Side-chain swaps in a minibinder against a Streptomyces S1 motif protein

The target is an S1 motif domain-containing protein from Streptomyces.

Target sequence: MRDAWTALKQEFPFGSEVTGTVDRVAPFGIFISIDGGRPGSAFADVAGMHHGGTDGSLVMWPEVGDPVTGVVVDHTDGHEQLKLHLR

Starting binder sequence: SLDYTYNEVAEIVRRDPEEGAELFKEILREADPGDWSSVIVMMRLLISAEETARIVREVLASQ

The two are predicted to dock like this:
């Protein structure tokens, strides 16, 4: 028997590209739902977002329901969550 | 509060650093502990390492 988190990590190794839908927005990042995972099974923190200037204050953040694509940079075992840097 | 956007937090911190510090403490208290590394990444984009460490220590001392 194989749990869902182990399967998700095997499907999306470091460096792979993932597409999902924004599930929730917080000031420190966005939670992303992907196929084969629970709602919010992927996450992008502020460092993984596009910054629109030298101070980073003009980042255009996706809204809940928007499609997003990112690269897997970490598997966060404590949250069973893929960490993404958005393309 | 977790209802703020990043840009709203950044604007508060820029205009009123003391209000910003209290907001960071509120965010840390409301966030799941596993999200703290991401909250700290956000804080380091907006304030110094020394200020970040002070705020984190204050929240930990209050628990």
């Amino acid at each position: 028997m194989r749990d869902a988190w182990t399967a998700l990590k095997q499907e999306f190794p470091f460096g792979s590209e993932v597409t999902g839908t924004v599930d929730r927005v917080a000031p420190f990042g966005i939670f992303i739902s992907i196929d084969g995972g629970r709602p919010g099974s992927a996450f992008a923190d502020v460092a993984g977002m596009h910054h629109g200037g030298t101070d980073g204050s003009l980042v255009m953040w996706p809204e809940v329901g928007d499609p997003v694509t990112g690269v897997v940079v970490d598997h966060t075992d404590g949250h069973e969550q893929l960490k993404l840097h958005l393309r | 509060s977790l209802d703020y956007t990043y840009n709203e937090v950044a604007e508060i911190v820029r205009r009123d650093p003391e209000e910003g510090a209290e907001l960071f403490k509120e965010i840390l208290r409301e966030a799941d502990p596993g999200d703290w590394s991401s909250v700290i990444v956000m804080m380091r984009l907006l304030i110094s390492a020394e200020e970040t460490a002070r705020i984190v220590r204050e929240v930990l001392a209050s628990q």

Every structure and binding verdict here comes from prediction rather than measurement.

The first candidate carries Val39Ile, in the binder's third helix, where valine rests against the target's Phe28. Would one expect it to bind less well than the starting design? No, comparable binding is predicted. Isoleucine keeps the Phe28 contact, and binder Tyr6 picks up target Pro27. Valine probably supplies enough nonpolar surface already, and the starting design remains the current lead.

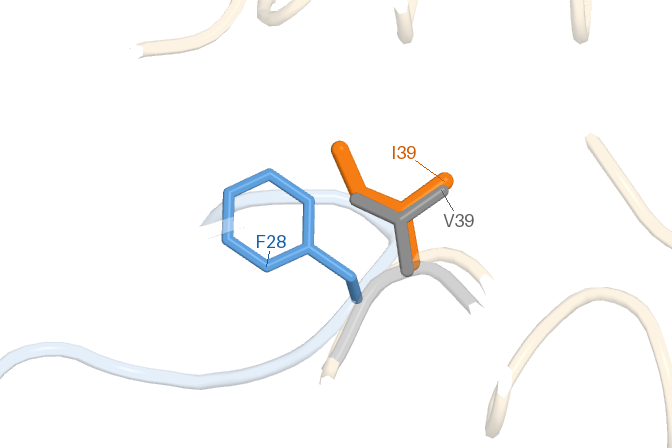
Val39Ile is shown beside target Phe28, with the old side chain gray, the new one orange and the target blue. Only one of the repeated predictions is pictured each time, with dashes for its possible hydrogen bonds; a bond that most other predictions lack is treated as absent in the text.

Binder Tyr4, in a loop, only grazes target Ala26 and Pro27. Is the binder improved by Tyr4Trp? It appears not; predicted binding is about the same, and the swap is dropped. Tryptophan grazes the same residues, while binder Asn7 loses its hydrogen bond to the backbone of target Val59. The position seems too peripheral for a larger ring to help.

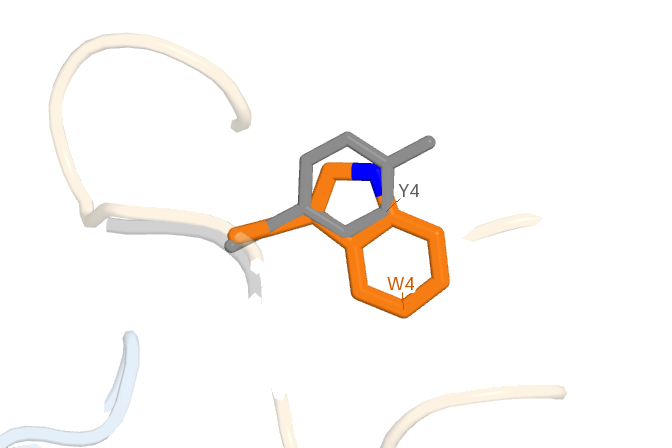
Tyr4Trp is shown with no target residue near enough to draw.

Suppose someone swaps in Tyr6Met, where the first-helix tyrosine lies against target Val46 and Trp61. Would that be an upgrade? No, a predicted downgrade. The candidate cannot be placed reliably on the target, so its contacts are unknown. A flat, rigid ring plausibly fits this nonpolar patch better than flexible methionine does.

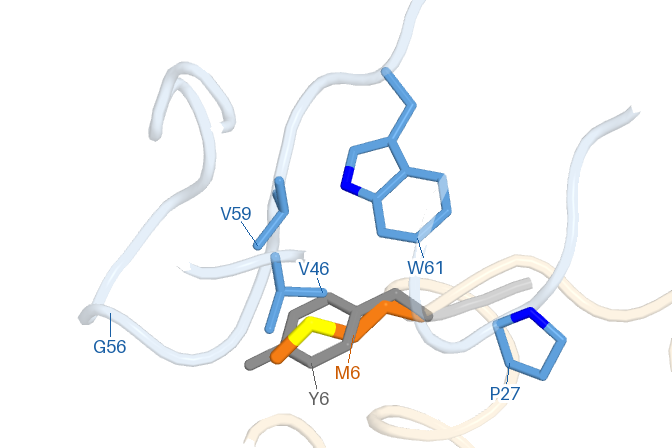
Tyr6Met is shown among target Pro27, Val46, Val59 and Trp61.

Tyr4Arg changes the loop residue skimming target Ala26 and Pro27, and Asn7Asp changes the first-helix residue hydrogen-bonded to the target's Val59 backbone. Is weaker binding expected from the pair? No, similar binding is predicted, and neither is kept. Arg4 skims the same residues, and Asp7 has no lasting contact. Aspartate lacks asparagine's side-chain donor, but that bond seems to contribute little here.

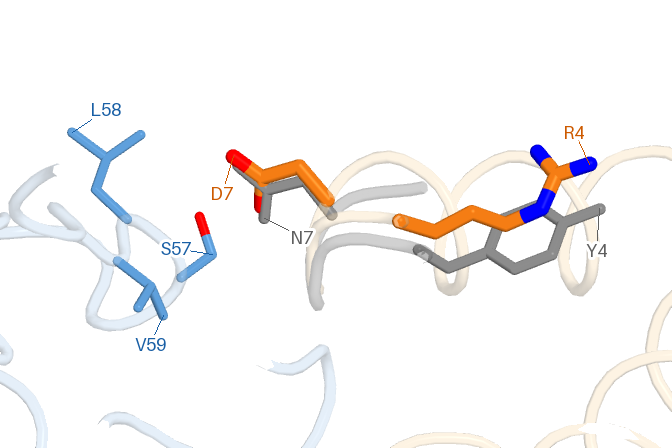
Asn7Asp and Tyr4Arg are shown with target Ser57, Leu58 and Val59.

Binder Asp35, in the third helix, leans on target Phe28. Does Asp35Tyr improve the binder? It appears so; predicted binding is better, and this becomes the current lead. Tyrosine contacts target Phe28, Phe31, Phe43 and His79 and hydrogen-bonds to Gln81. Binder Ser38 gains packing and a hydrogen bond with target Asp45, although binder Gly34 loses its backbone bond to target His79 and binder Met42 leaves target Val46. An aromatic cluster likely welcomes a ring more than a carboxylate, and tyrosine's hydroxyl suits the polar neighbor.

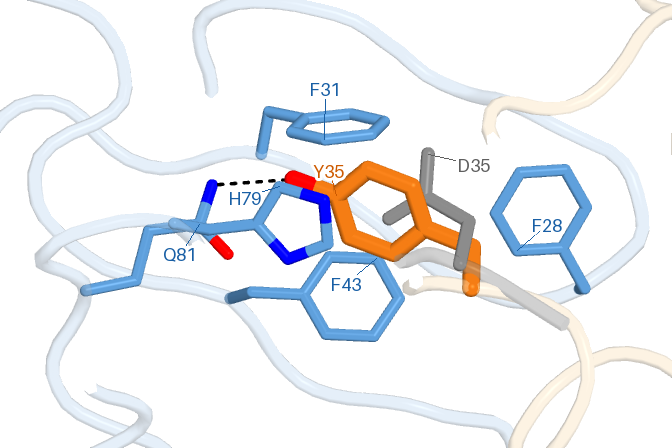
Asp35Tyr is shown with target Phe28, Phe31, Phe43, His79 and Gln81.

Suppose Leu2Met replaces the loop leucine that brushes the target from Val25 to Phe28. Is that an upgrade? No, the prediction is more of a wash, and leucine stays. Methionine settles against target Phe28, but a contact so near the chain's end may be too mobile to add much.

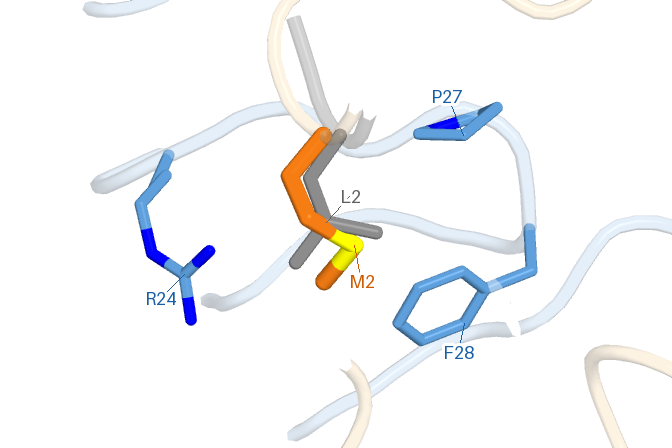
Leu2Met is shown near target Arg24, Pro27 and Phe28.

Binder Ala10, in the first helix, has no consistent partner on the target. Would one expect Ala10Arg to bind less well than the current lead? No, comparable binding is expected, and the lead stands. Arginine reaches target Ser57, but touching this loop may scarcely repay the cost of restraining a long side chain.

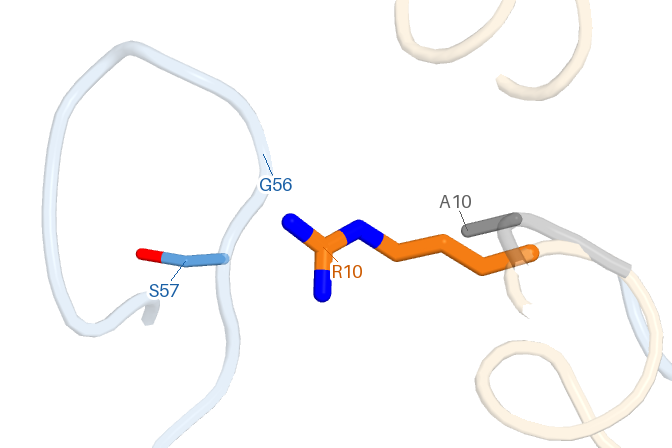
Ala10Arg is shown beside target Gly56 and Ser57.

Binder Tyr6 now contacts target Val46, Val59 and Trp61, while Met42, in the binder's third helix, covers target Pro27 and Phe28. Is the binder improved by Tyr6Glu with Met42Arg? It appears not; predicted binding worsens greatly. No dependable bound arrangement emerges. Both swaps put charge against nonpolar surface, where shedding water is probably costly, though their shares of the damage cannot be separated.

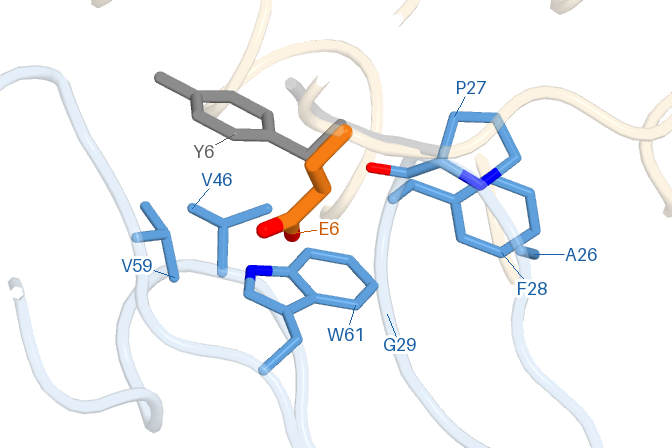
Tyr6Glu, with the candidate laid onto the earlier design's pose, is shown with target Pro27, Phe28, Val46, Val59 and Trp61.

Suppose someone makes Asp32Thr, at a binder loop residue in faint contact with target His79. Would binding be upgraded? No, a downgrade is predicted. Threonine touches His79 just as faintly, so the contacts do not explain the result. One possibility is that aspartate helps shape the turn into the third helix.

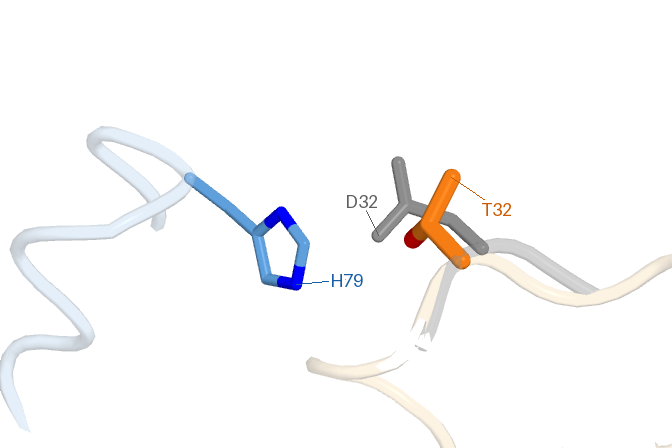
Asp32Thr is shown next to target His79.

Binder Tyr4 still skims target Ala26 and Pro27. Ser38, in the binder's third helix, sits against target Phe28, Phe43 and Asp45, hydrogen-bonding to the last. Is weaker binding expected from Tyr4Leu with Ser38Phe? Yes, weaker binding is predicted. Leu4 remains peripheral, while Phe38 keeps serine's neighbors and adds target Lys83 but loses the hydrogen bond. Since other changes at position 4 are tolerated, the likelier cause is a bulky ring replacing Asp45's polar partner, though neither swap is tested alone.

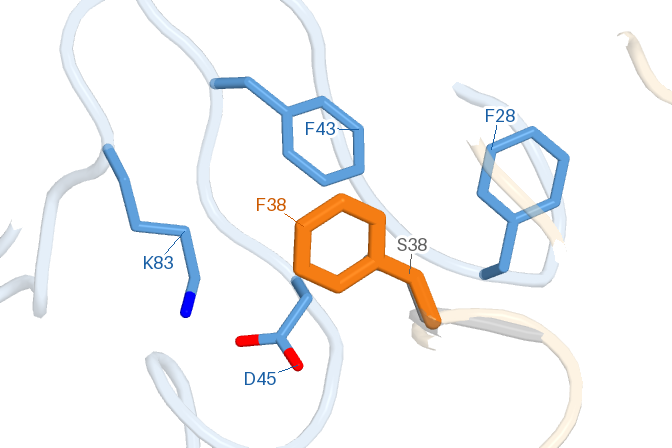
Ser38Phe is shown among target Phe28, Phe43, Asp45 and Lys83.

In the current lead, Asn7 only brushes target Leu58 and Val59, and the binder's third-helix Leu45 rests on target Val46. Do Asn7Gln and Leu45Ala together improve the binder? It appears so; modelled binding improves, and both are carried forward. Gln7 hydrogen-bonds to the target's Val59 backbone and lies against Trp61, while Ala45 hardly reaches Val46. Binder Val41 and Met42 gain contact with target Ala47 and Val46 respectively, and binder Ser38 loses target Phe28. Glutamine's longer reach may help, or alanine may let the helix settle differently; neither can take sole credit.

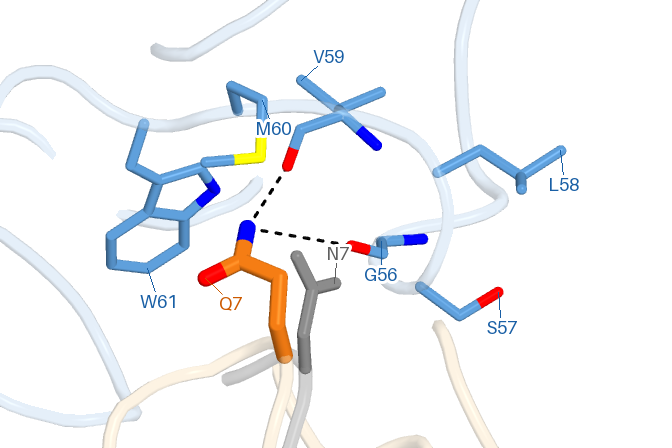
Asn7Gln is shown along the target stretch from Gly56 to Trp61.

Suppose Val41Leu replaces the third-helix valine that sits on target Ala47. Would that be an upgrade? Yes, a predicted upgrade, making this the current lead. Leucine only grazes target Asp45 and Ala47, and binder Met42 loses target Val46, so contacts do not account for the gain. Leucine favors helices more than valine does, which may contribute without being the whole explanation.

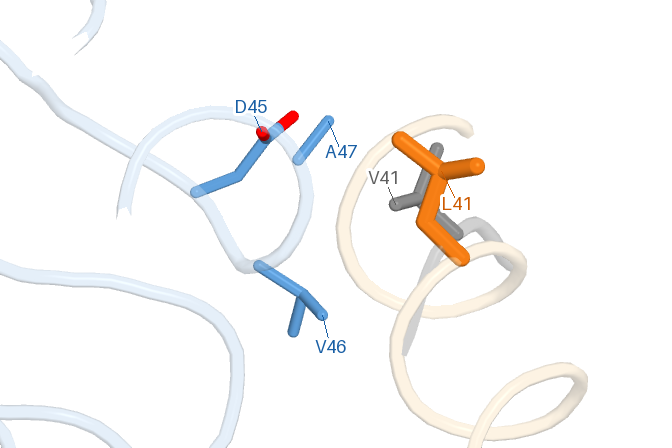
Val41Leu is shown with target Asp45, Val46 and Ala47.

Neither Ala10 in the binder's first helix nor Phe24 in its second touches the target consistently. Would one expect Ala10Arg with Phe24Leu to weaken binding? No, much the same binding is expected, and neither is adopted. Arg10 hydrogen-bonds to the backbone of target Ser57, while Leu24 finds no regular partner. An exposed bond probably gains little over bonding to water, consistent with the result for Ala10Arg alone.

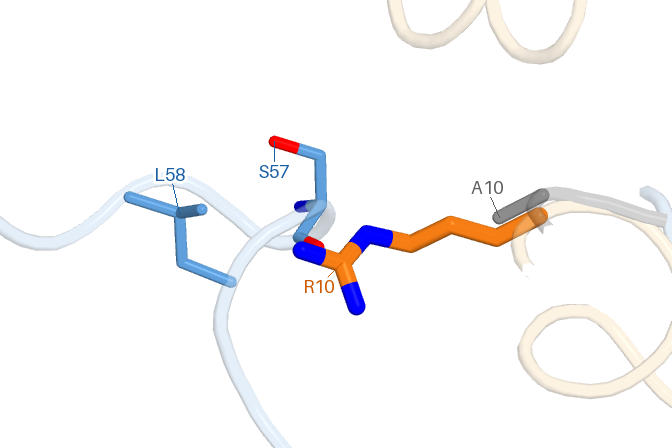
Ala10Arg is shown near target Ser57 and Leu58.

Binder Val39 still lies against target Phe28. Does Val39Ile improve the current lead? It appears not; computed binding hardly changes, and valine stays. Isoleucine retains the contact, binder Ile27 also reaches Phe28, and binder Asp32 hydrogen-bonds to target His79. Either branched side chain seems sufficient, and added contacts need not mean better predicted binding.

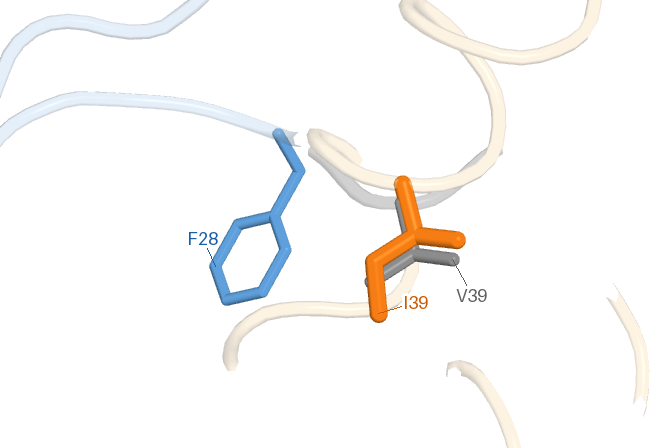
Val39Ile is shown against target Phe28.

Suppose someone swaps in Leu41Asn, where leucine lightly touches target Asp45 and Ala47. Is that an upgrade? No, it is predicted to be a wash, so leucine is retained. Asparagine hydrogen-bonds to target Asp45, and binder Met42 regains target Val46. These gains may offset asparagine's poorer fit to a helix, and the position apparently need not be nonpolar.

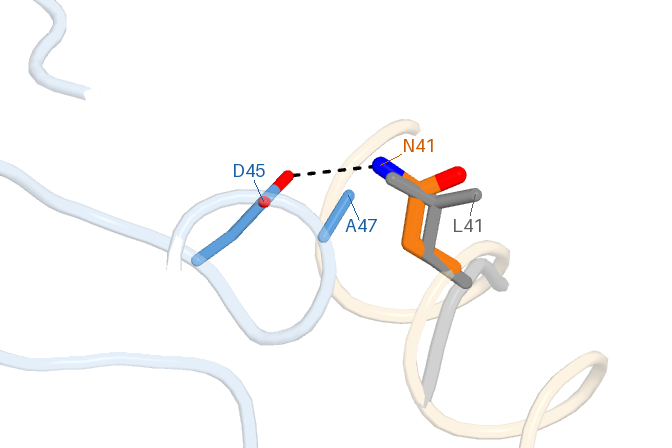
Leu41Asn is shown beside target Asp45 and Ala47.

In the current lead, Gln7 makes only glancing contact with target Val59. Is weaker binding expected from Gln7Pro? Yes, the candidate is predicted to bind less well. Proline holds no lasting contact, but neither does the tolerated aspartate tried earlier. More likely, proline's ring and missing backbone hydrogen disturb the first helix right beside binder Tyr6.

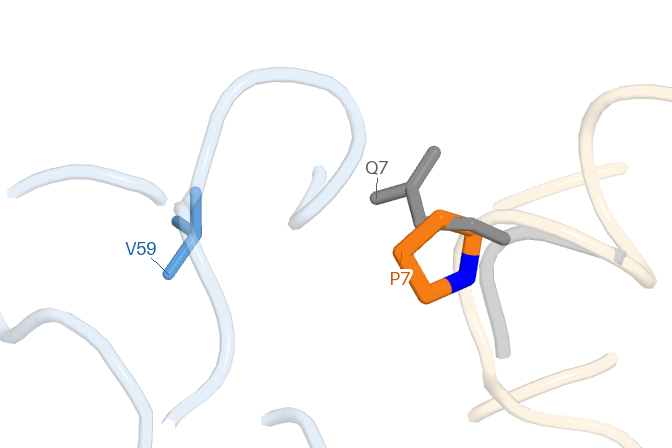
Gln7Pro is shown with target Val59.

Binder Val9, in the first helix, rests on target Pro27, while binder Ser38 contacts target Phe28 and Phe43 and both touches and hydrogen-bonds to Asp45. Is the binder improved by Val9Lys with Ser38Leu? It appears not; predicted binding is far worse. The candidate has no trustworthy placement from which to read contacts. Lysine would bring charge to a nonpolar contact, and leucine would add bulk while removing the hydroxyl, so either or both could be responsible.

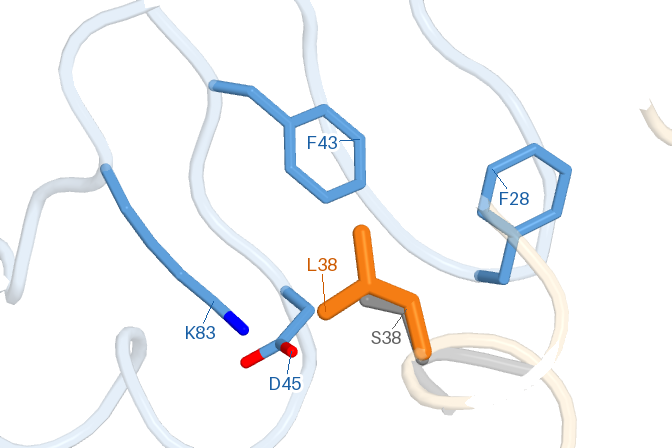
Ser38Leu, with the candidate laid onto the earlier design's pose, is shown with target Phe28, Phe43, Asp45 and Lys83.

The best design overall combines Asn7Gln, Asp35Tyr, Val41Leu and Leu45Ala. It is predicted to bind far better than the starting design, and its interface is modelled with confidence.

Final binder sequence: SLDYTYQEVAEIVRRDPEEGAELFKEILREADPGYWSSVILMMRALISAEETARIVREVLASQ

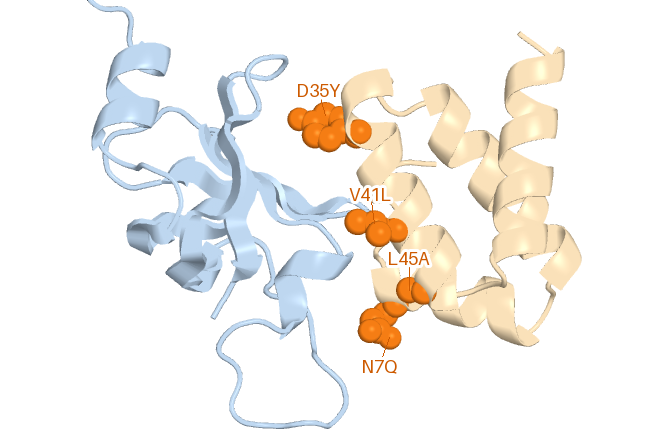
The whole final complex is shown with the target pale blue, the binder pale orange and the side chains that differ from the start as orange spheres.

The predictions favor a binder that covers the target's Pro27 and Phe28 with nonpolar side chains, here Val9, Ile27, Ala31, Val39 and Met42. They favor tyrosine at binder position 35, for the target's aromatic cluster and Gln81, and at position 6, for target Val46 and Trp61. Binder position 38 appears to suit a small hydrogen-bonding side chain facing target Asp45. Around this core, the binder does well with Gln7 and Ala45 together, leucine or asparagine at 41, and aspartate rather than threonine at 32, while the swaps tried at 2, 4 and 10 bring no predicted gain. The predictions argue against methionine at 6 and proline at 7 and, on the evidence of paired swaps only, against charge at 6, 9 or 42 and nonpolar bulk at 38.